Biochemist: The target is a bacterial putative restriction endonuclease domain-containing protein, possibly just one domain of it: MSVVSKQSTLTVDEYLQGELVSDTKHEFVDGQVYAMAGASINHERISGNIFGELRNHLKGSPREALSSDMKVKARDNFYYPDVLVDCKFDNATPYYSETPVIIVEVLSRSTRKLDETKKLVEYLNIPTLQEYVLIEQDFADVTVYRKSDDWRCKHYFLGDDITFESINFTVSVEEIYDRVDNLDVIEYLQQK

The starting design is a 64-residue minibinder: RPRTVEEEVEYIAERYAARGYRVFVVDGDDDDDDYYEVIVYPADYDGEDYDEDDALLVKPFPKN

Structure prediction before any mutation:
Amino acid sequence: MSVVSKQSTLTVDEYLQGELVSDTKHEFVDGQVYAMAGASINHERISGNIFGELRNHLKGSPREALSSDMKVKARDNFYYPDVLVDCKFDNATPYYSETPVIIVEVLSRSTRKLDETKKLVEYLNIPTLQEYVLIEQDFADVTVYRKSDDWRCKHYFLGDDITFESINFTVSVEEIYDRVDNLDVIEYLQQK
Amino acid sequence: RPRTVEEEVEYIAERYAARGYRVFVVDGDDDDDDYYEVIVYPADYDGEDYDEDDALLVKPFPKN
């Protein structure tokens, strides 16, 4: 959560209507809206890398990769993940997904521990979700929670491969951090 | 066999420590804590225990 902007609560319908006309994206948490901050270049590089890999793999599949302008509905809360894979998008509700299979978040310095733990609990309760991925910007450090592992996390670093079991796809951590200039990547490339 | 959360916390803390960082593991409040934290600082950090404002990284590990 970034900033609480109102004293009174909004309904879901009020939020969704307001979001259609807003100049900025807002997440909706327990009746309150929270404006989203702008992203760094490394955030965009990481998001683009993983989105591109997923989109290319899923070509021709009924599952589809969607980018950061697509909301996910978790109960009555709405979040904008950086990347999601949807299994059966309902075109009757074209502005949010209710059926994510994979959610990917690129963590920022403005992200608070409590915000990430609340999202974790809410996302893991979405019946379709199989993997939840958290990617650090300032280190080459990727955390994956998998439903197949009872949602226990596993960490991946440069030199590792990550398998998304839900879509039978493997991507290297190196590919995820392509063009990213954090210290881990710089050191890794110097040793190659 | 997948690691327990405690084993994963230890693995991550040791991995950052082996890379030269100062690392602290925090088990939050025994009464109400749902997670551990691994807090990573520069090698030359000499500040107060667990001042997260000075940290390079704070990684939460849910206990459930």

Where do they meet?

Structural biologist: The target offers a strand surface around Cys153 and His155, the loop aromatics Phe139 and Phe157, the acids Glu136 and Asp141, and helices carrying Lys113, Thr117 and Asp184. The binder covers these mainly with helix 1 and strand 3. Residues numbered above 64 are always the target's, and mutations are always the binder's. All structures and binding effects here come from evaluating computed models, not from measurement.

Biochemist: What does the first step, Glu8→Phe with Tyr11→Glu in helix 1, do?

Structural biologist: It is predicted to weaken binding greatly. Glu8 hydrogen-bonds to the backbone and side chain of target His155, which phenylalanine cannot do, while Tyr11 only grazes Phe157. The variant has no reliable placement, so blaming those bonds is an inference.

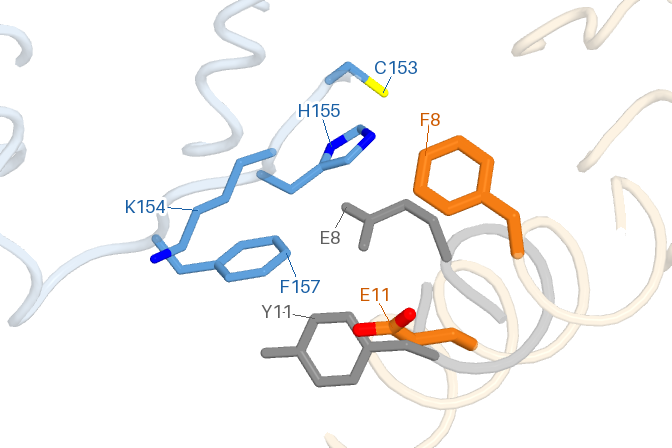
Glu8→Phe and Tyr11→Glu near target His155 and Phe157, with old side chains gray, new ones orange and target residues blue. In every panel, a dashed line is a polar contact in that particular model; the text follows the consensus of the predictions, so the two can differ.

Biochemist: And Arg1→Met, Glu8→Val and Phe24→Leu?

Structural biologist: Predicted binding again weakens sharply, and the binder cannot be placed with confidence. Neither Arg1 nor Phe24 steadily touches the target, which points to position 8, where valine cannot replace the hydrogen bonds.

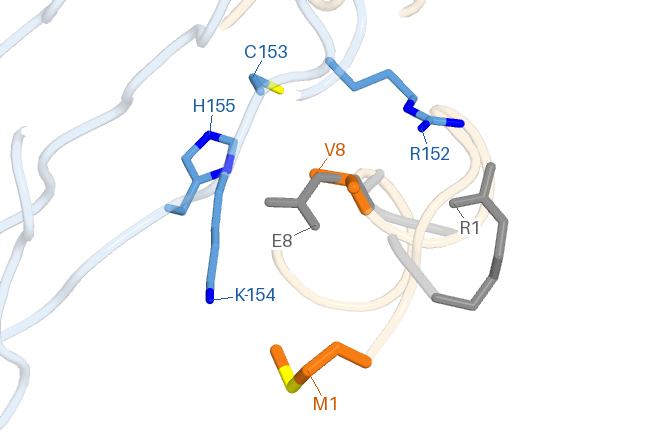
Glu8→Val and Arg1→Met, laid onto the parent's pose, near target Arg152 through His155.

Biochemist: What about Tyr35→Phe, Lys59→Leu and Pro62→Leu in the strands?

Structural biologist: Binding is predicted to stay about the same, so the parent stands. Phe35 reaches beyond target Thr117 to Leu120 and Val121. However, Leu59 gives up salt bridges to Glu136 and Asp141 and a hydrogen bond to Thr143, and Leu62 loses Tyr145. Added hydrophobic contact may offset those losses.

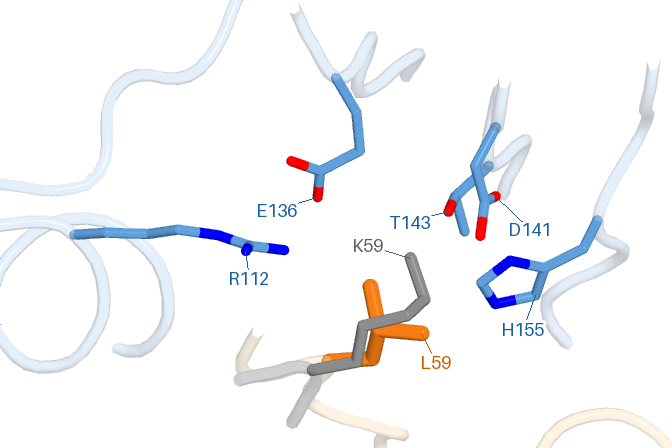
Lys59→Leu near target Glu136, Asp141, Thr143 and His155.

Biochemist: How do Arg15→Asn and Tyr21→Ser fare?

Structural biologist: They are predicted to weaken binding. Asn15 still lies against target Phe157, but the small serine loses the contact that Tyr21 makes from its loop to Phe139. That missing aromatic packing is the likelier cause.

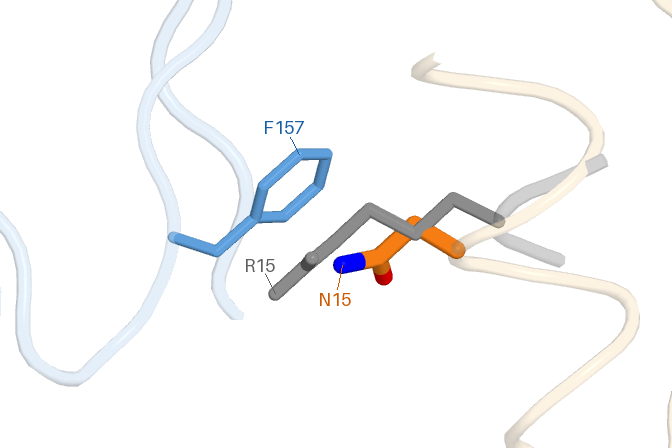
Arg15→Asn beside target Phe157.

Biochemist: And Glu8→Val with Glu37→Tyr?

Structural biologist: This pair is expected to weaken binding severely, leaving no dependable pose. It removes both the carboxylate that holds target His155 and the one on strand 2 that pairs with Lys113, so either loss could contribute.

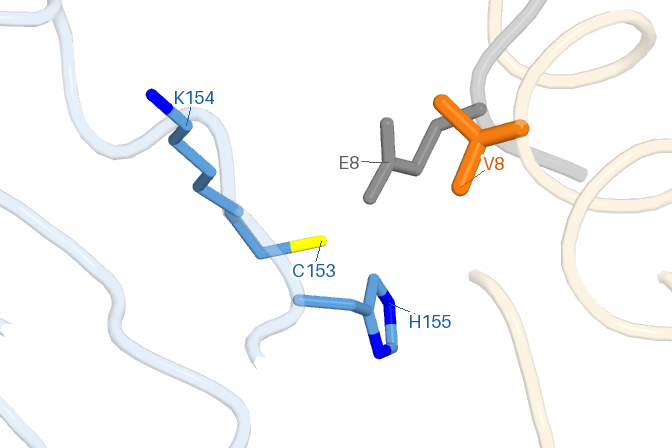
Glu8→Val near target Cys153, Lys154 and His155.

Biochemist: What comes of Ile12→Val in the helix and Asp32→Tyr in a loop?

Structural biologist: They are predicted to strengthen binding greatly, and this becomes the parent. Val12 keeps isoleucine's contacts with target His155 and Phe157, while position 32 has no steady partner before or after. Glu8 now also rests against Cys153 and Lys154. Perhaps the smaller valine lets the helix settle closer, but the contacts don't establish which mutation is responsible.

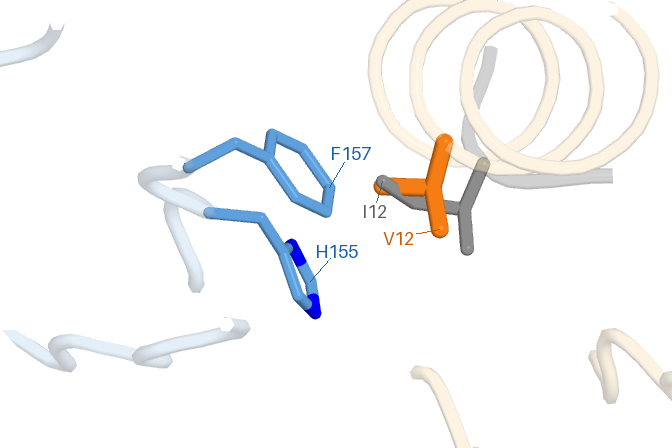
Ile12→Val beside target His155 and Phe157.

Biochemist: On that parent, what do the loop mutations Arg3→Thr and Asp31→Trp do?

Structural biologist: Predicted binding is essentially unchanged, and neither is kept. Arg3 skims target Arg152 and Lys154, whereas Thr3 makes a backbone hydrogen bond to Arg152, which needs no particular side chain. Position 31 finds no lasting contact either way.

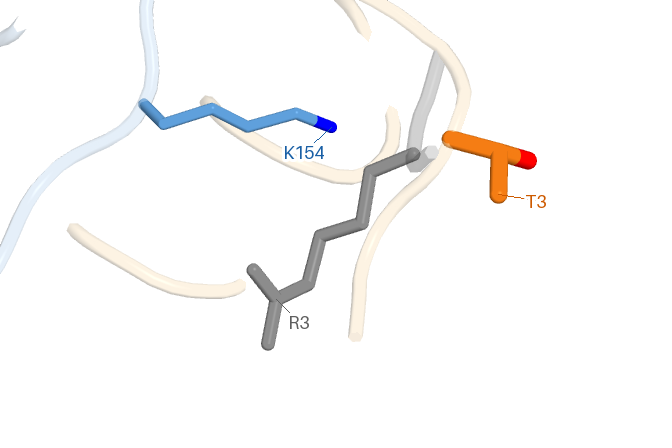
Arg3→Thr near target Lys154.

Biochemist: And Arg1→Met with Glu8→Val?

Structural biologist: Modelled binding weakens greatly. The binder adopts a different pose, with Val8 against target Phe157 and the bonds to His155 gone. Position 1 stays out of the interface, suggesting that the glutamate sets the helix's register on the target.

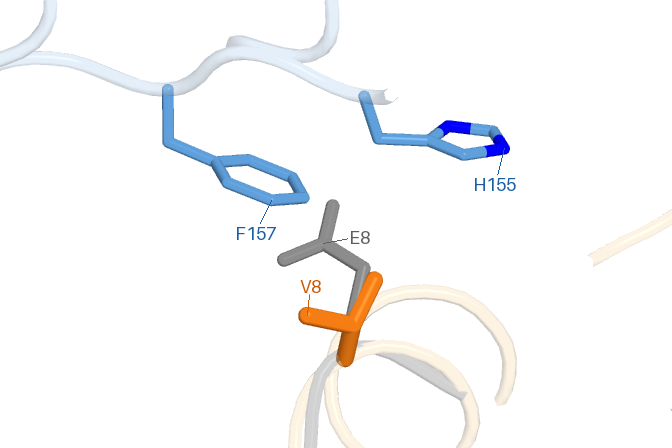
Glu8→Val near target His155 and Phe157, with the parent laid onto the new pose.

Biochemist: What about Arg15→His, Arg19→Lys and Glu37→Phe?

Structural biologist: Together they are predicted to strengthen binding, and all three carry forward. His15 still meets target Phe157, and Lys19 preserves the salt bridges to Asp184 and Glu187. Glu37 hardly reaches Lys113 in the parent, whereas Phe37 packs against it. A ring lying along lysine's hydrocarbon stem could explain the gain, though no variant isolates it.

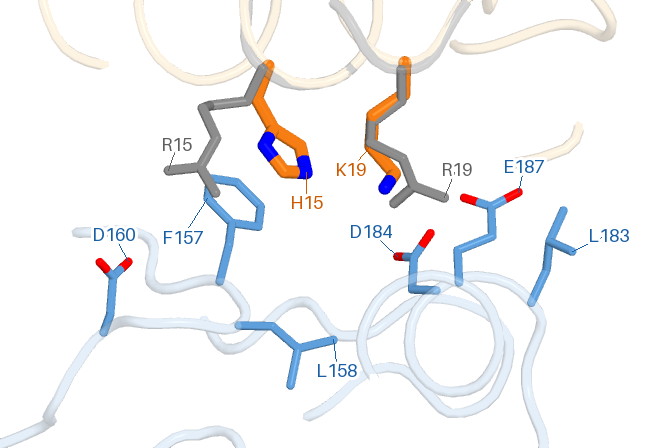
Arg19→Lys and Arg15→His near target Phe157, Asp184 and Glu187.

Biochemist: How does the step with Tyr35→Thr, Glu52→Thr and Leu57→Lys turn out?

Structural biologist: It is predicted to weaken binding substantially. Thr35 loses target Thr117, and Thr52 loses the loop's salt bridge to Lys113. Lys57 retains leucine's packing on Glu136 and Phe139 and even pairs with that acid, but it brings a positive charge close to Arg112. The new salt bridge apparently cannot cover these costs.

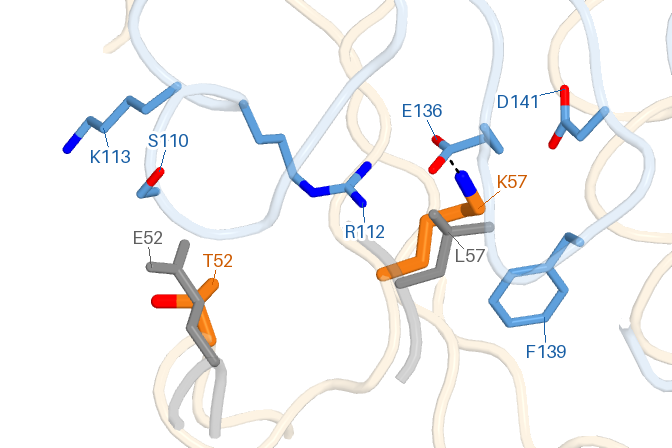
Leu57→Lys and Glu52→Thr near target Arg112, Lys113, Glu136 and Phe139.

Biochemist: And Asp33→Gly with Pro60→Ser?

Structural biologist: Expected binding holds level, so the parent stays. Position 33 has no stable contact, and either residue at 60 only brushes target Glu116 and Tyr145. Binder Tyr32, which touches Leu114 in this parent, shifts toward Thr117, Lys118 and Val121 as Tyr35 lets go of Thr117, seemingly an even trade.

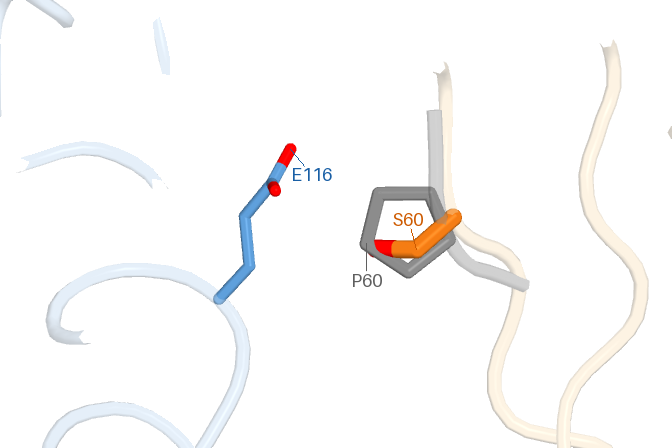
Pro60→Ser near target Glu116.

Biochemist: What follows from Glu52→Asp, Leu57→Trp and Phe61→Thr?

Structural biologist: Binding is predicted to weaken greatly. Asp52 keeps its charge but seems too short to reach target Lys113. On strand 3, Thr61 retains Cys153 but loses the ring's contact with His155. Trp57 adds Asp141, yet neighbouring Leu56 comes off Phe139, possibly through crowding.

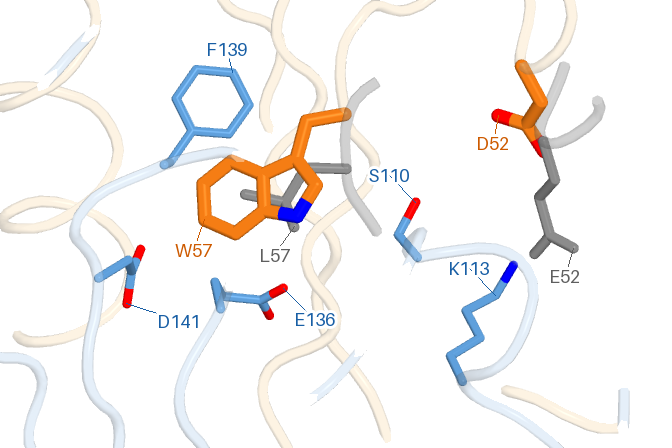
Leu57→Trp and Glu52→Asp near target Lys113, Glu136, Phe139 and Asp141.

Biochemist: And Pro2→Glu, Tyr32→Phe and Phe61→Trp?

Structural biologist: These weaken predicted binding. Pro2 only grazes target Arg152, while Glu2 puts a negative charge near Asp149. Phe32 keeps Lys113 and Leu114 and adds Thr117. Trp61 keeps Cys153 and His155, although binder Glu8 loses its packing against that histidine. Charge repulsion or the larger ring could be responsible.

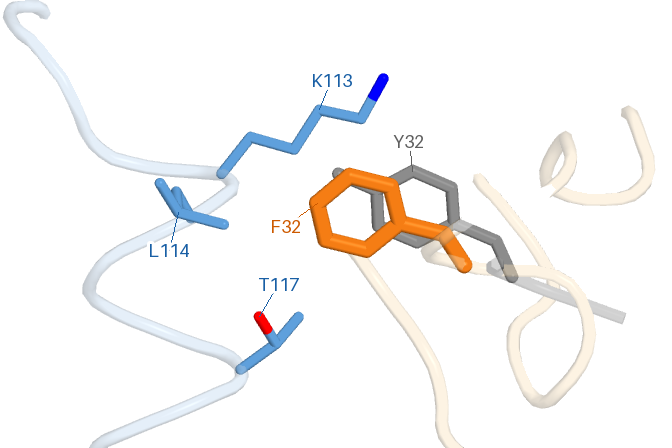
Tyr32→Phe near target Lys113, Leu114 and Thr117.

Biochemist: What about Glu8→Val with Tyr21→Ile?

Structural biologist: They are predicted to weaken binding drastically, and no trustworthy pose emerges. The side chain that bonds to target His155 goes, along with a ring against Phe139. Glu8 is never mutated alone, but every variant lacking it fares far worse.

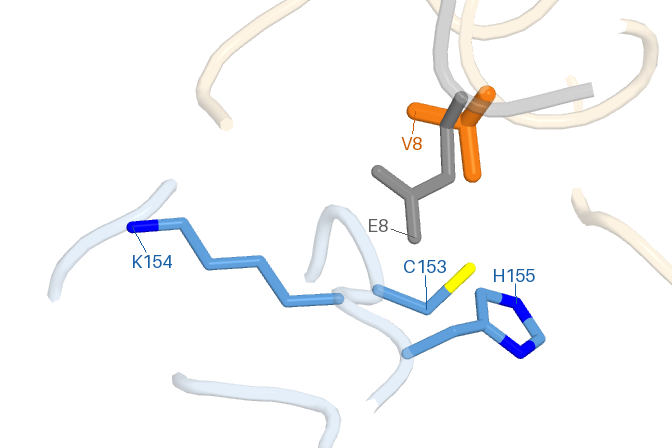
Glu8→Val beside target Cys153, Lys154 and His155.

Biochemist: And Val12→Ala, Tyr32→Asp and Phe37→Tyr?

Structural biologist: Computed binding weakens. Ala12 loses target His155 and scarcely reaches Phe157, so alanine may trim this position too far. Asp32 gives up Lys113 and Leu114, and Tyr37 no longer holds Lys113. All three lose packing, so their shares can't be separated.

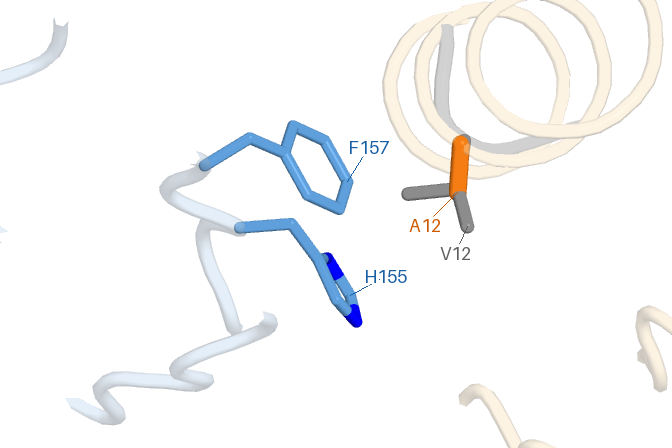
Val12→Ala beside target His155 and Phe157.

Biochemist: Which design is best overall?

Structural biologist: The one carrying Ile12→Val, Arg15→His, Arg19→Lys, Asp32→Tyr and Glu37→Phe. It has a confidently modelled interface and is predicted to bind far more strongly than the start: RPRTVEEEVEYVAEHYAAKGYRVFVVDGDDDYDDYYFVIVYPADYDGEDYDEDDALLVKPFPKN

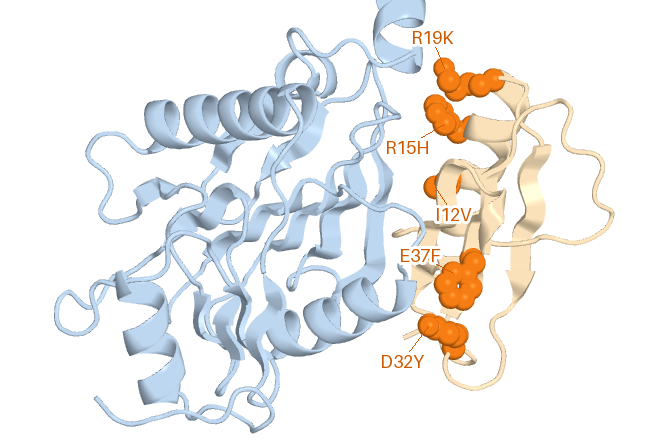
The final complex, with the target pale blue, the binder pale orange and side chains that differ from the start as orange spheres.

Biochemist: So what does this target want from a binder?

Structural biologist: Above all, the predictions favor glutamate at binder position 8, hydrogen-bonded to target His155. Around it they favor a compact hydrophobe such as Val12 against His155 and Phe157, and Phe61 over Cys153 and His155. Binder Tyr16, Tyr21, Leu56 and Leu57 cover target Phe139. At target Lys113, they favor rings at 32 and 37 plus the reach of Glu52. Binder Lys19 and Lys59 answer the target's acids, though Lys59 appears replaceable alongside other changes.

They disfavor hydrophobic replacements for Glu8, very small side chains at 12 or 21, shorter ones at 52 or 61, and like charges near target Arg112 or Asp149. Because the mutations come in groups, each single-position preference remains an inference.